The starting design is an 84-residue helical minibinder against an elongation factor Tu-type domain-containing protein from Thermococcaceae.

Target: MFKFFKRKGEDEKDVTGKPVGKVKVESILKVGFRDVIICEVLEGIVKVGYKVKKGKKVAGIVSMEREHKKIEFAIPGDRVGMMLEKNINAEKDDILEVYLV

Starting binder: SLSPEEKIQKLLDIYKKIKNASDEELKKYGKEVKKLKIRQEDFKGVSPEEKEEGLALFGAVTMNNKNALKGLRQLKKELQKASQ

In silico complex, binder last:
Amino acid sequence: MFKFFKRKGEDEKDVTGKPVGKVKVESILKVGFRDVIICEVLEGIVKVGYKVKKGKKVAGIVSMEREHKKIEFAIPGDRVGMMLEKNINAEKDDILEVYLV
Amino acid sequence: SLSPEEKIQKLLDIYKKIKNASDEELKKYGKEVKKLKIRQEDFKGVSPEEKEEGLALFGAVTMNNKNALKGLRQLKKELQKASQ
């Protein structure tokens, strides 16, 4: 599903292109082998399949929850649990940019 | 007092106007979108295509807290390119 939104073009440029959203990390949970980042959407939009970047680390969003329900997208003011495909060492109060790919 | 359905319809009506809008019109549309107070729940029952369109506009407006015009200019450019 998340690969459905991938656009044609140079993948590395898309990862380093313009952000489409911004989130603030409130806490981090370990769920099995993956991190779940509890965060608030500050700007733009966030969708399952988009990528979150911290420094040089980039991870795709595998799934999101809001109020204990699976969601496909989030908008400013939403507080969500965001499961990432890999660890990016996110920390409380981090401001992270979100990218299409 | 707008219903969720009315909010989404207004959002989509604005989306249709972006491709041909002047900068002055884009500023006006940005203000109109913000006044709708869109929430996650307002998209319930909206078709996938209309949801994508509404979120593209809403994302463009909200990407720069104090200046929707920049995001809307980028959306306009993308919509013009896509129609080639």

All structures and binding outcomes here are computed predictions, not measurements.

The binder's third helix lays K51, L55, F58 and T62 across a largely hydrophobic patch formed by target I45, F73, I75 and P76. The preceding loop reaches target R66, F73 and D78, and the following loop meets target V20, G21, E43 and G44. Each mutant is made from, and compared with, the best binder so far, called the parent.

Problem: Binder loop residue I38 grazes target I75, and E52 in helix 3 grazes target K47. Is the I38→V, E52→S mutant worth pursuing for binding?

Solution: No, it is predicted to bind worse. V38 still grazes target I75, but S52 has no steady contact. The pose shifts, and binder Q40 and M63 lose their packing against target R66 and G21, respectively. Either mutation could be responsible.

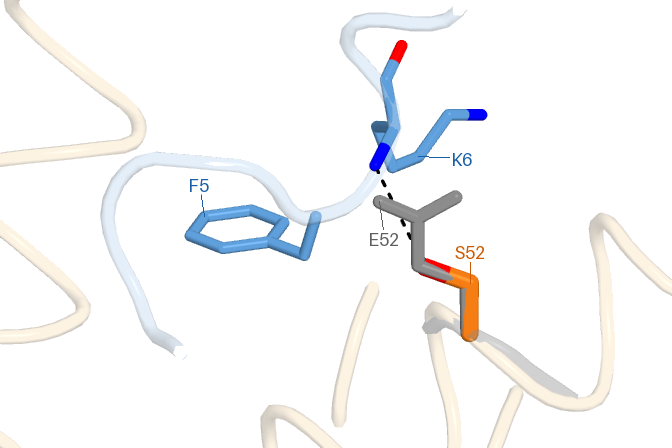
E52→S near target F5 and K6, with the old binder overlaid on the new pose (old side chain gray, new orange, target residues blue). Throughout, dashed lines are the polar contacts of just the one model drawn; a bond that most other predictions lack is treated as absent in the text.

Problem: Binder E5, in helix 1, has no lasting contact with the target. Give a verdict on E5→K: tighter, looser, or same binding?

Solution: Tighter, as predicted by the model, so this mutant becomes the parent. K5 makes no lasting contact either, leaving the gain unexplained.

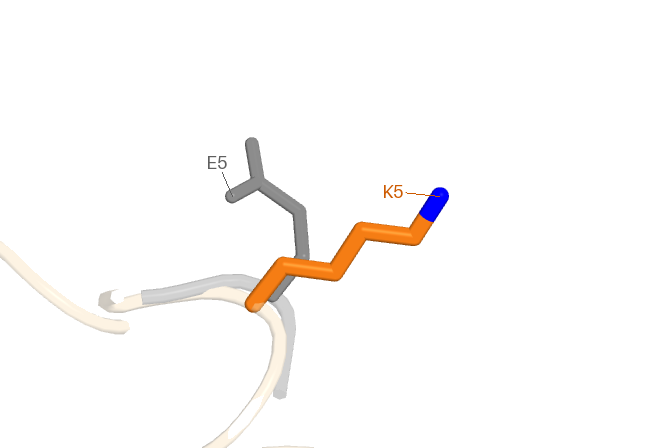
E5→K, with no target residue near enough to draw.

Problem: Binder loop residue E41 forms a salt bridge with target R66, close to the like-charged target E67. How would binding shift if the binder took on E41→T?

Solution: It is predicted to weaken greatly. T41 only brushes target R66. Binder Q40 gains packing on target I75 but loses its packing on R66 and its hydrogen bond to target D78. The salt bridge probably helps position this loop, which a short, neutral side chain cannot do as well.

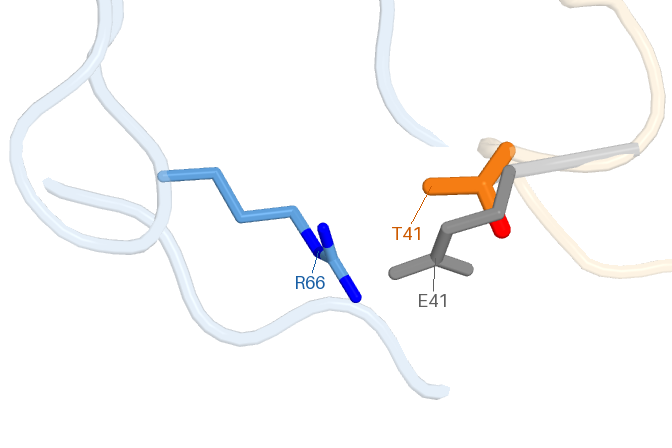
E41→T beside target R66.

Problem: Binder loop residue R39 brushes target I75. T62, in helix 3, rests on target P76 and hydrogen-bonds to the target G44 backbone through both backbone and side chain. With R39→K and T62→Q, does the binder become less sticky?

Solution: Yes, far less sticky in the prediction. K39 keeps the light contact, while Q62 keeps the packing and backbone bond but loses the side-chain bond. Glutamine may be too long to make it, though the two mutations are not tested separately.

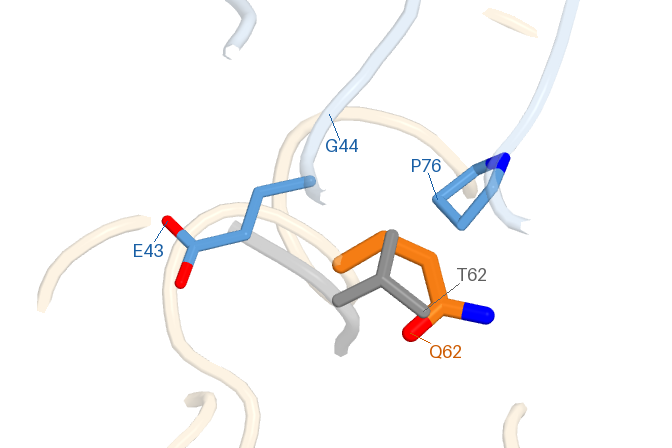
T62→Q with target E43, G44 and P76.

Problem: Binder loop residue F43 lies against target F73, and E52 skims target K47. Before F43→L and E52→R go on the order sheet, do they hurt binding?

Solution: Yes, predicted binding suffers badly. No reliable pose emerges, so the new contacts are unknown. Losing an aromatic pairing and bringing a positive charge near target K47 are both plausible costs.

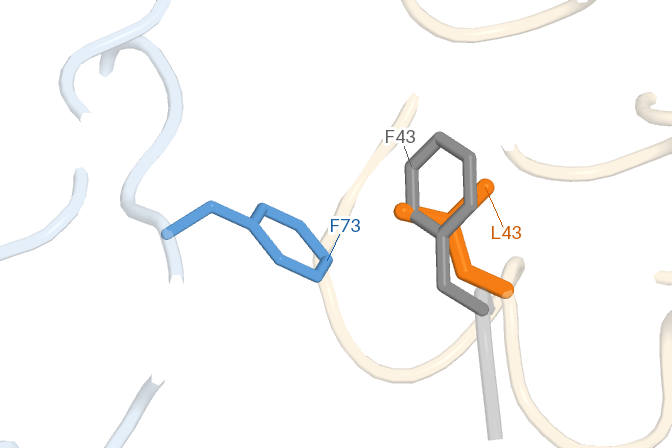
F43→L beside target F73.

Problem: Binder loop neighbours I38 and R39 each touch target I75 lightly. Is the I38→V, R39→K mutant worth pursuing?

Solution: No, it is predicted to bind far worse. Both light contacts persist, but binder M63 loses its packing on target E43, and binder N64 loses its backbone hydrogen bond to that residue. The local contacts do not explain how such conservative mutations cause this.

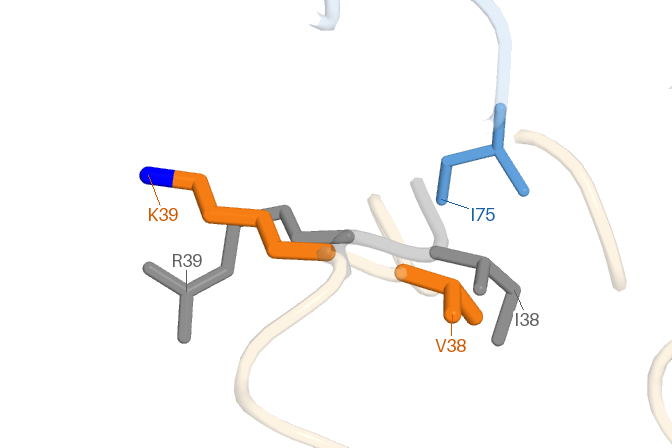
R39→K and I38→V near target I75.

Problem: Binder E41 pairs with target R66, while loop residue M63 covers target P19, V20, G21, E43 and G44 in the parent. Give a verdict on E41→R with M63→F: tighter, looser, or same?

Solution: Looser, by prediction. R41 has no steady contact. F63 keeps methionine's partners and adds target K22, but binder T62 stops packing on target P76. Trading the salt bridge for a like charge is a likely cost, although phenylalanine may contribute.

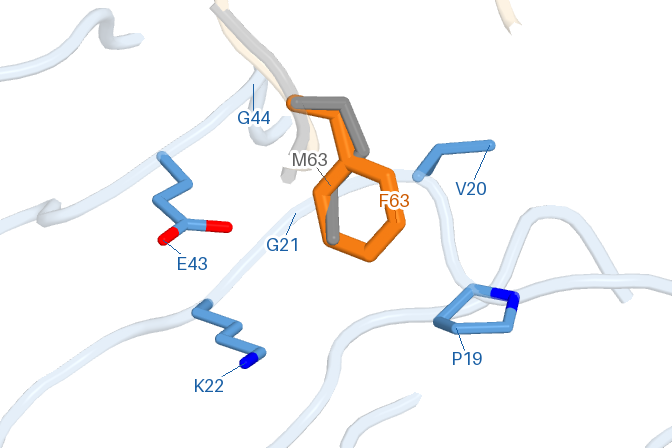
M63→F among target P19, V20, G21, K22, E43 and G44.

Problem: Binder L55, in helix 3, nestles against target I45 and F73. How would binding shift with L55→R?

Solution: It is expected to weaken sharply, and the binder cannot be placed with confidence. A long, charged side chain probably suits these hydrophobic partners poorly.

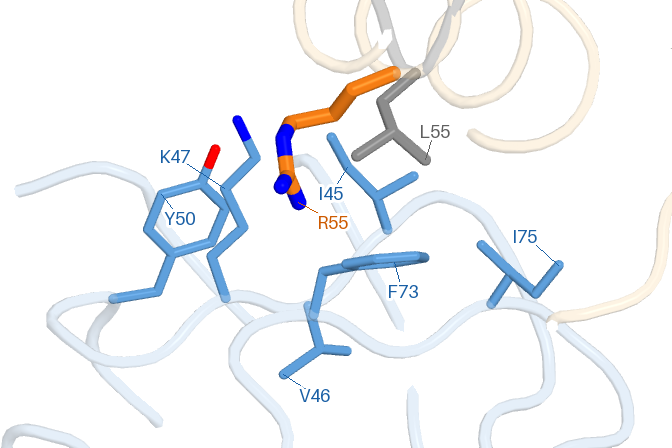
L55→R overlaid on the parent's pose, with target I45, V46, K47, Y50, F73 and I75.

Problem: Binder G59, in helix 3, just reaches target G44 and I45, and M63 spreads over the patch around target V20 and G44. With G59→K and M63→P, does the binder become less sticky?

Solution: Yes, it is computed to be much less sticky, with no trustworthy pose. Lysine may crowd a space where glycine fits, and proline may distort the loop while giving up methionine's reach.

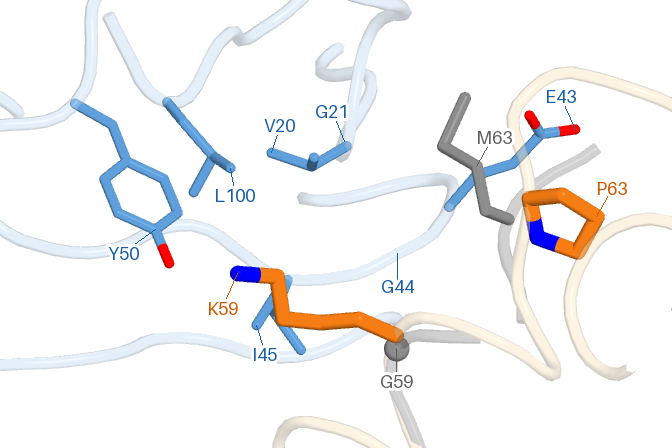
M63→P and G59→K overlaid on the parent's pose, near target residues including V20, G21, E43, G44 and I45.

Problem: Binder K35, in helix 2, has no steady target contact, and R39 brushes target I75. Before K35→A and R39→K are ordered, do they hurt binding?

Solution: No, they help predicted binding, and both join K5 in the parent. A35 has no steady contact and K39 still brushes target I75, so the contacts offer no explanation. R39→K also appears in two much poorer mutants, which suggests that the accompanying mutation matters.

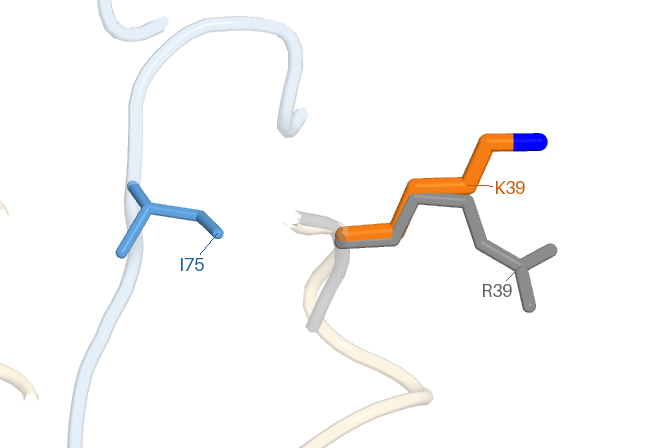
R39→K beside target I75.

Problem: In helix 3, binder L55 presses on target I45 and F73, and F58 on target I75. Is the L55→K, F58→L mutant worth pursuing?

Solution: No, its modelled binding is far worse and its pose uncertain. As with arginine, a charge at position 55 probably clashes with the hydrophobic patch, and removing the ring at 58 may add to the loss.

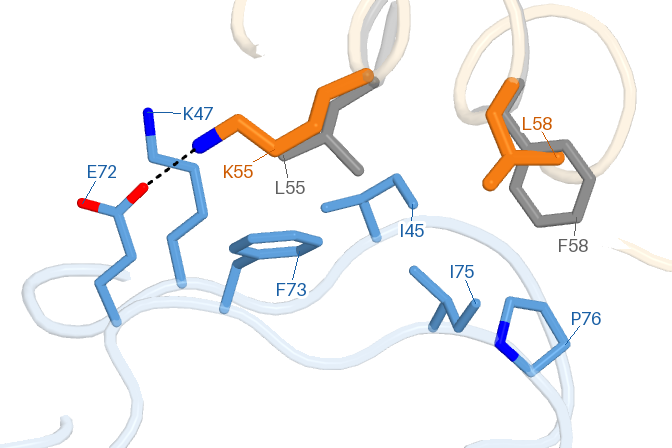
L55→K and F58→L with target I45, K47, E72, F73, I75 and P76.

Problem: Binder G54, in helix 3, makes no lasting target contact, while F58 leans on target I75. Give a verdict on G54→A with F58→Y: tighter, looser, or same?

Solution: Tighter in the prediction, and both mutations pass into the parent. Y58 packs against target P76 as well as I75, while A54 gains no lasting contact. Tyrosine may cover the patch more fully and alanine may steady the helix, but neither can be credited alone.

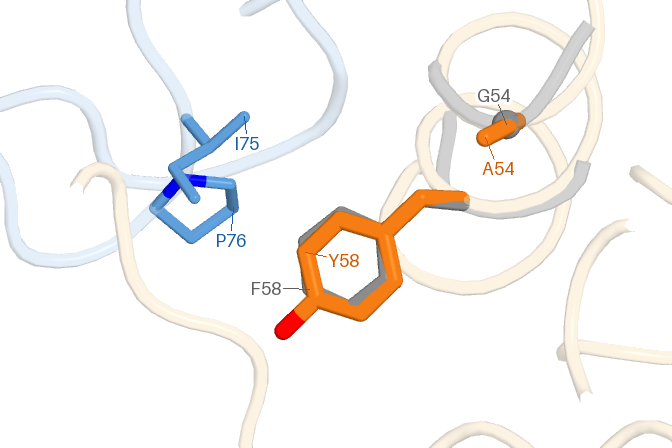
F58→Y and G54→A with target I75 and P76.

Problem: Binder L55 sits against target I45 and F73, and loop residue N64 makes a backbone hydrogen bond to target E43. How would binding shift with L55→A and N64→M?

Solution: It is predicted to weaken greatly, leaving no dependable pose. Alanine is probably too small to fill leucine's place, though the mutation at 64 may share the blame.

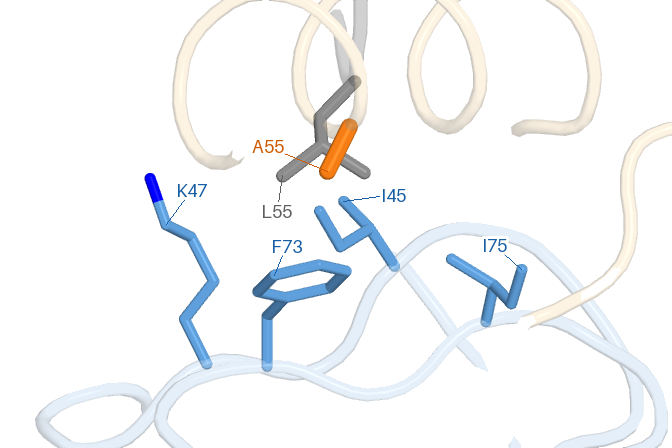
L55→A with target I45, K47, F73 and I75.

Problem: Binder T62 touches target P76 and holds the target G44 backbone through its own backbone and hydroxyl. With T62→S, does the binder become less sticky?

Solution: Yes, it is modelled as less sticky. S62 retains the packing and backbone bond, but loses the side-chain bond despite having a hydroxyl. Threonine's methyl group probably helps aim that hydroxyl. Glutamine misses the same bond, suggesting that polarity alone is not enough.

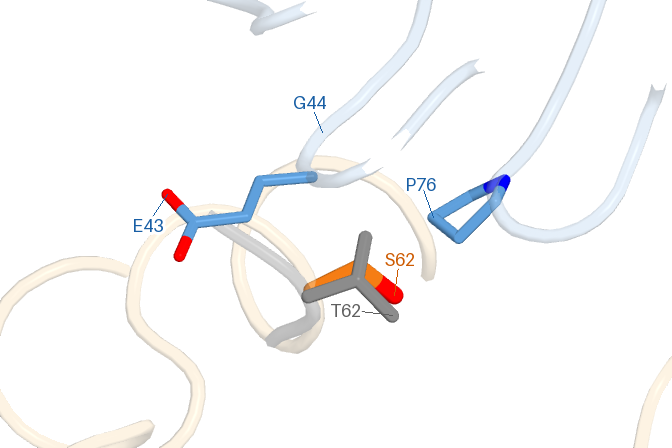
T62→S with target E43, G44 and P76.

Problem: Binder loop residue Q40 packs against target R66 and F73, and hydrogen-bonds to target D78 and the F73 backbone. Binder T62 engages target G44 and P76. Before Q40→A and T62→L go on the order sheet, do they hurt binding?

Solution: Yes, predicted binding suffers severely, and no pose is convincing. Neither new side chain can form hydrogen bonds, so the binder probably loses polar anchors on both sides of the hydrophobic patch.

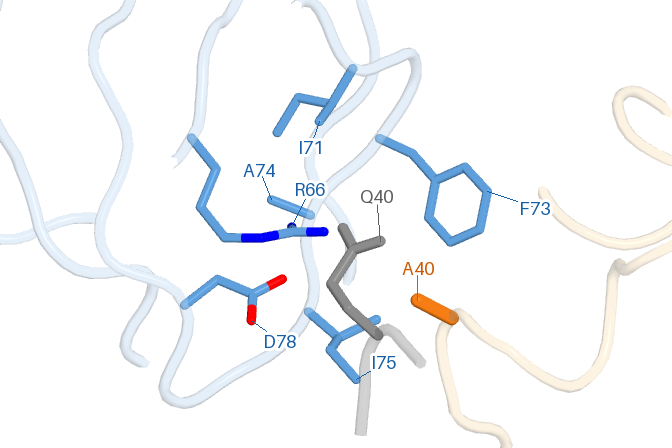
Q40→A with target R66, I71, F73, A74, I75 and D78.

Problem: Binder L55 contacts target I45 and F73, and M63 spans target P19, V20, G21, E43 and G44. Is the L55→V, M63→Q mutant worth pursuing?

Solution: No, it is predicted to bind worse. V55 keeps both partners, but Q63 retains only target V20. At target E43, binder N65 gains packing and a hydrogen bond as N64 loses its backbone bond. Binder K70 also nears the like-charged target K18. Reduced coverage at 63 is a plausible cause, though the smaller valine may matter too.

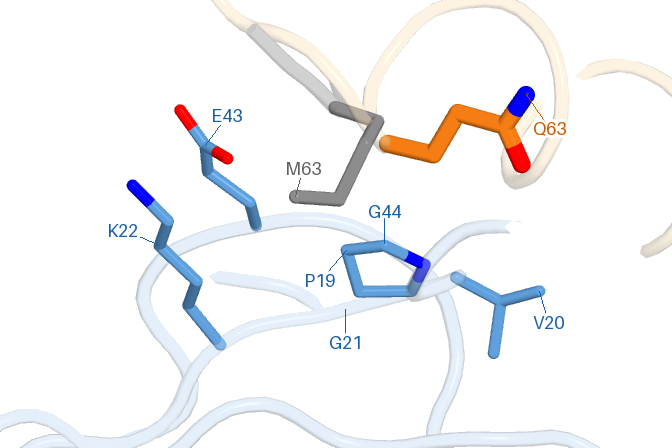
M63→Q among target P19, V20, G21, K22, E43 and G44.

The best design carries E5→K, K35→A, R39→K, G54→A and F58→Y. It is predicted to bind far better than the starting design, with a confidently modelled interface.

Final binder: SLSPKEKIQKLLDIYKKIKNASDEELKKYGKEVKALKIKQEDFKGVSPEEKEEALALYGAVTMNNKNALKGLRQLKKELQKASQ

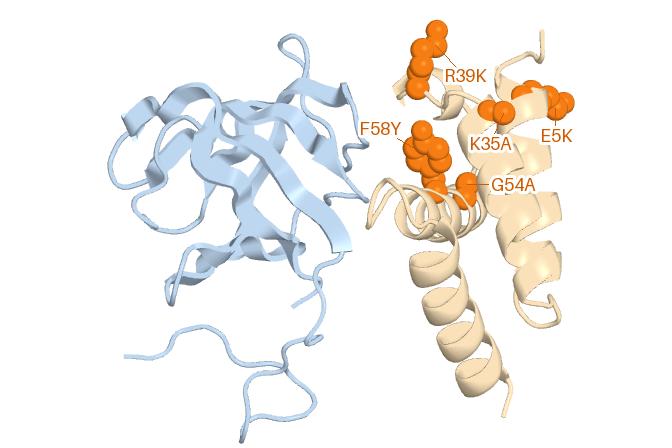
The final complex, with the target pale blue, the binder pale orange and side chains that differ from the start as orange spheres.

For this target, the predictions favor a hydrophobic centre on the binder: an aromatic ring at 43 against target F73, leucine at 55 against target I45 and F73, and tyrosine at 58 over target I75 and P76, accompanied by alanine at 54. Binder K51 also packs on target F73, but is untested.

Around that centre, they favor well-placed polar groups: Q40 for target F73 and D78, acidic E41 for target R66, T62 for the target G44 backbone, and the N64 backbone for target E43. Flexible, nonpolar M63 suits the patch around target V20. Binder K5, A35 and K39 accompany gains that their contacts do not explain.

The predictions argue most directly against arginine at 55, losing the acid at 41, and trimming threonine to serine at 62. Paired mutations also counsel against lysine or smaller residues at 55, and against replacing I38, Q40, F43, E52, G59 or M63, though their individual costs remain unresolved.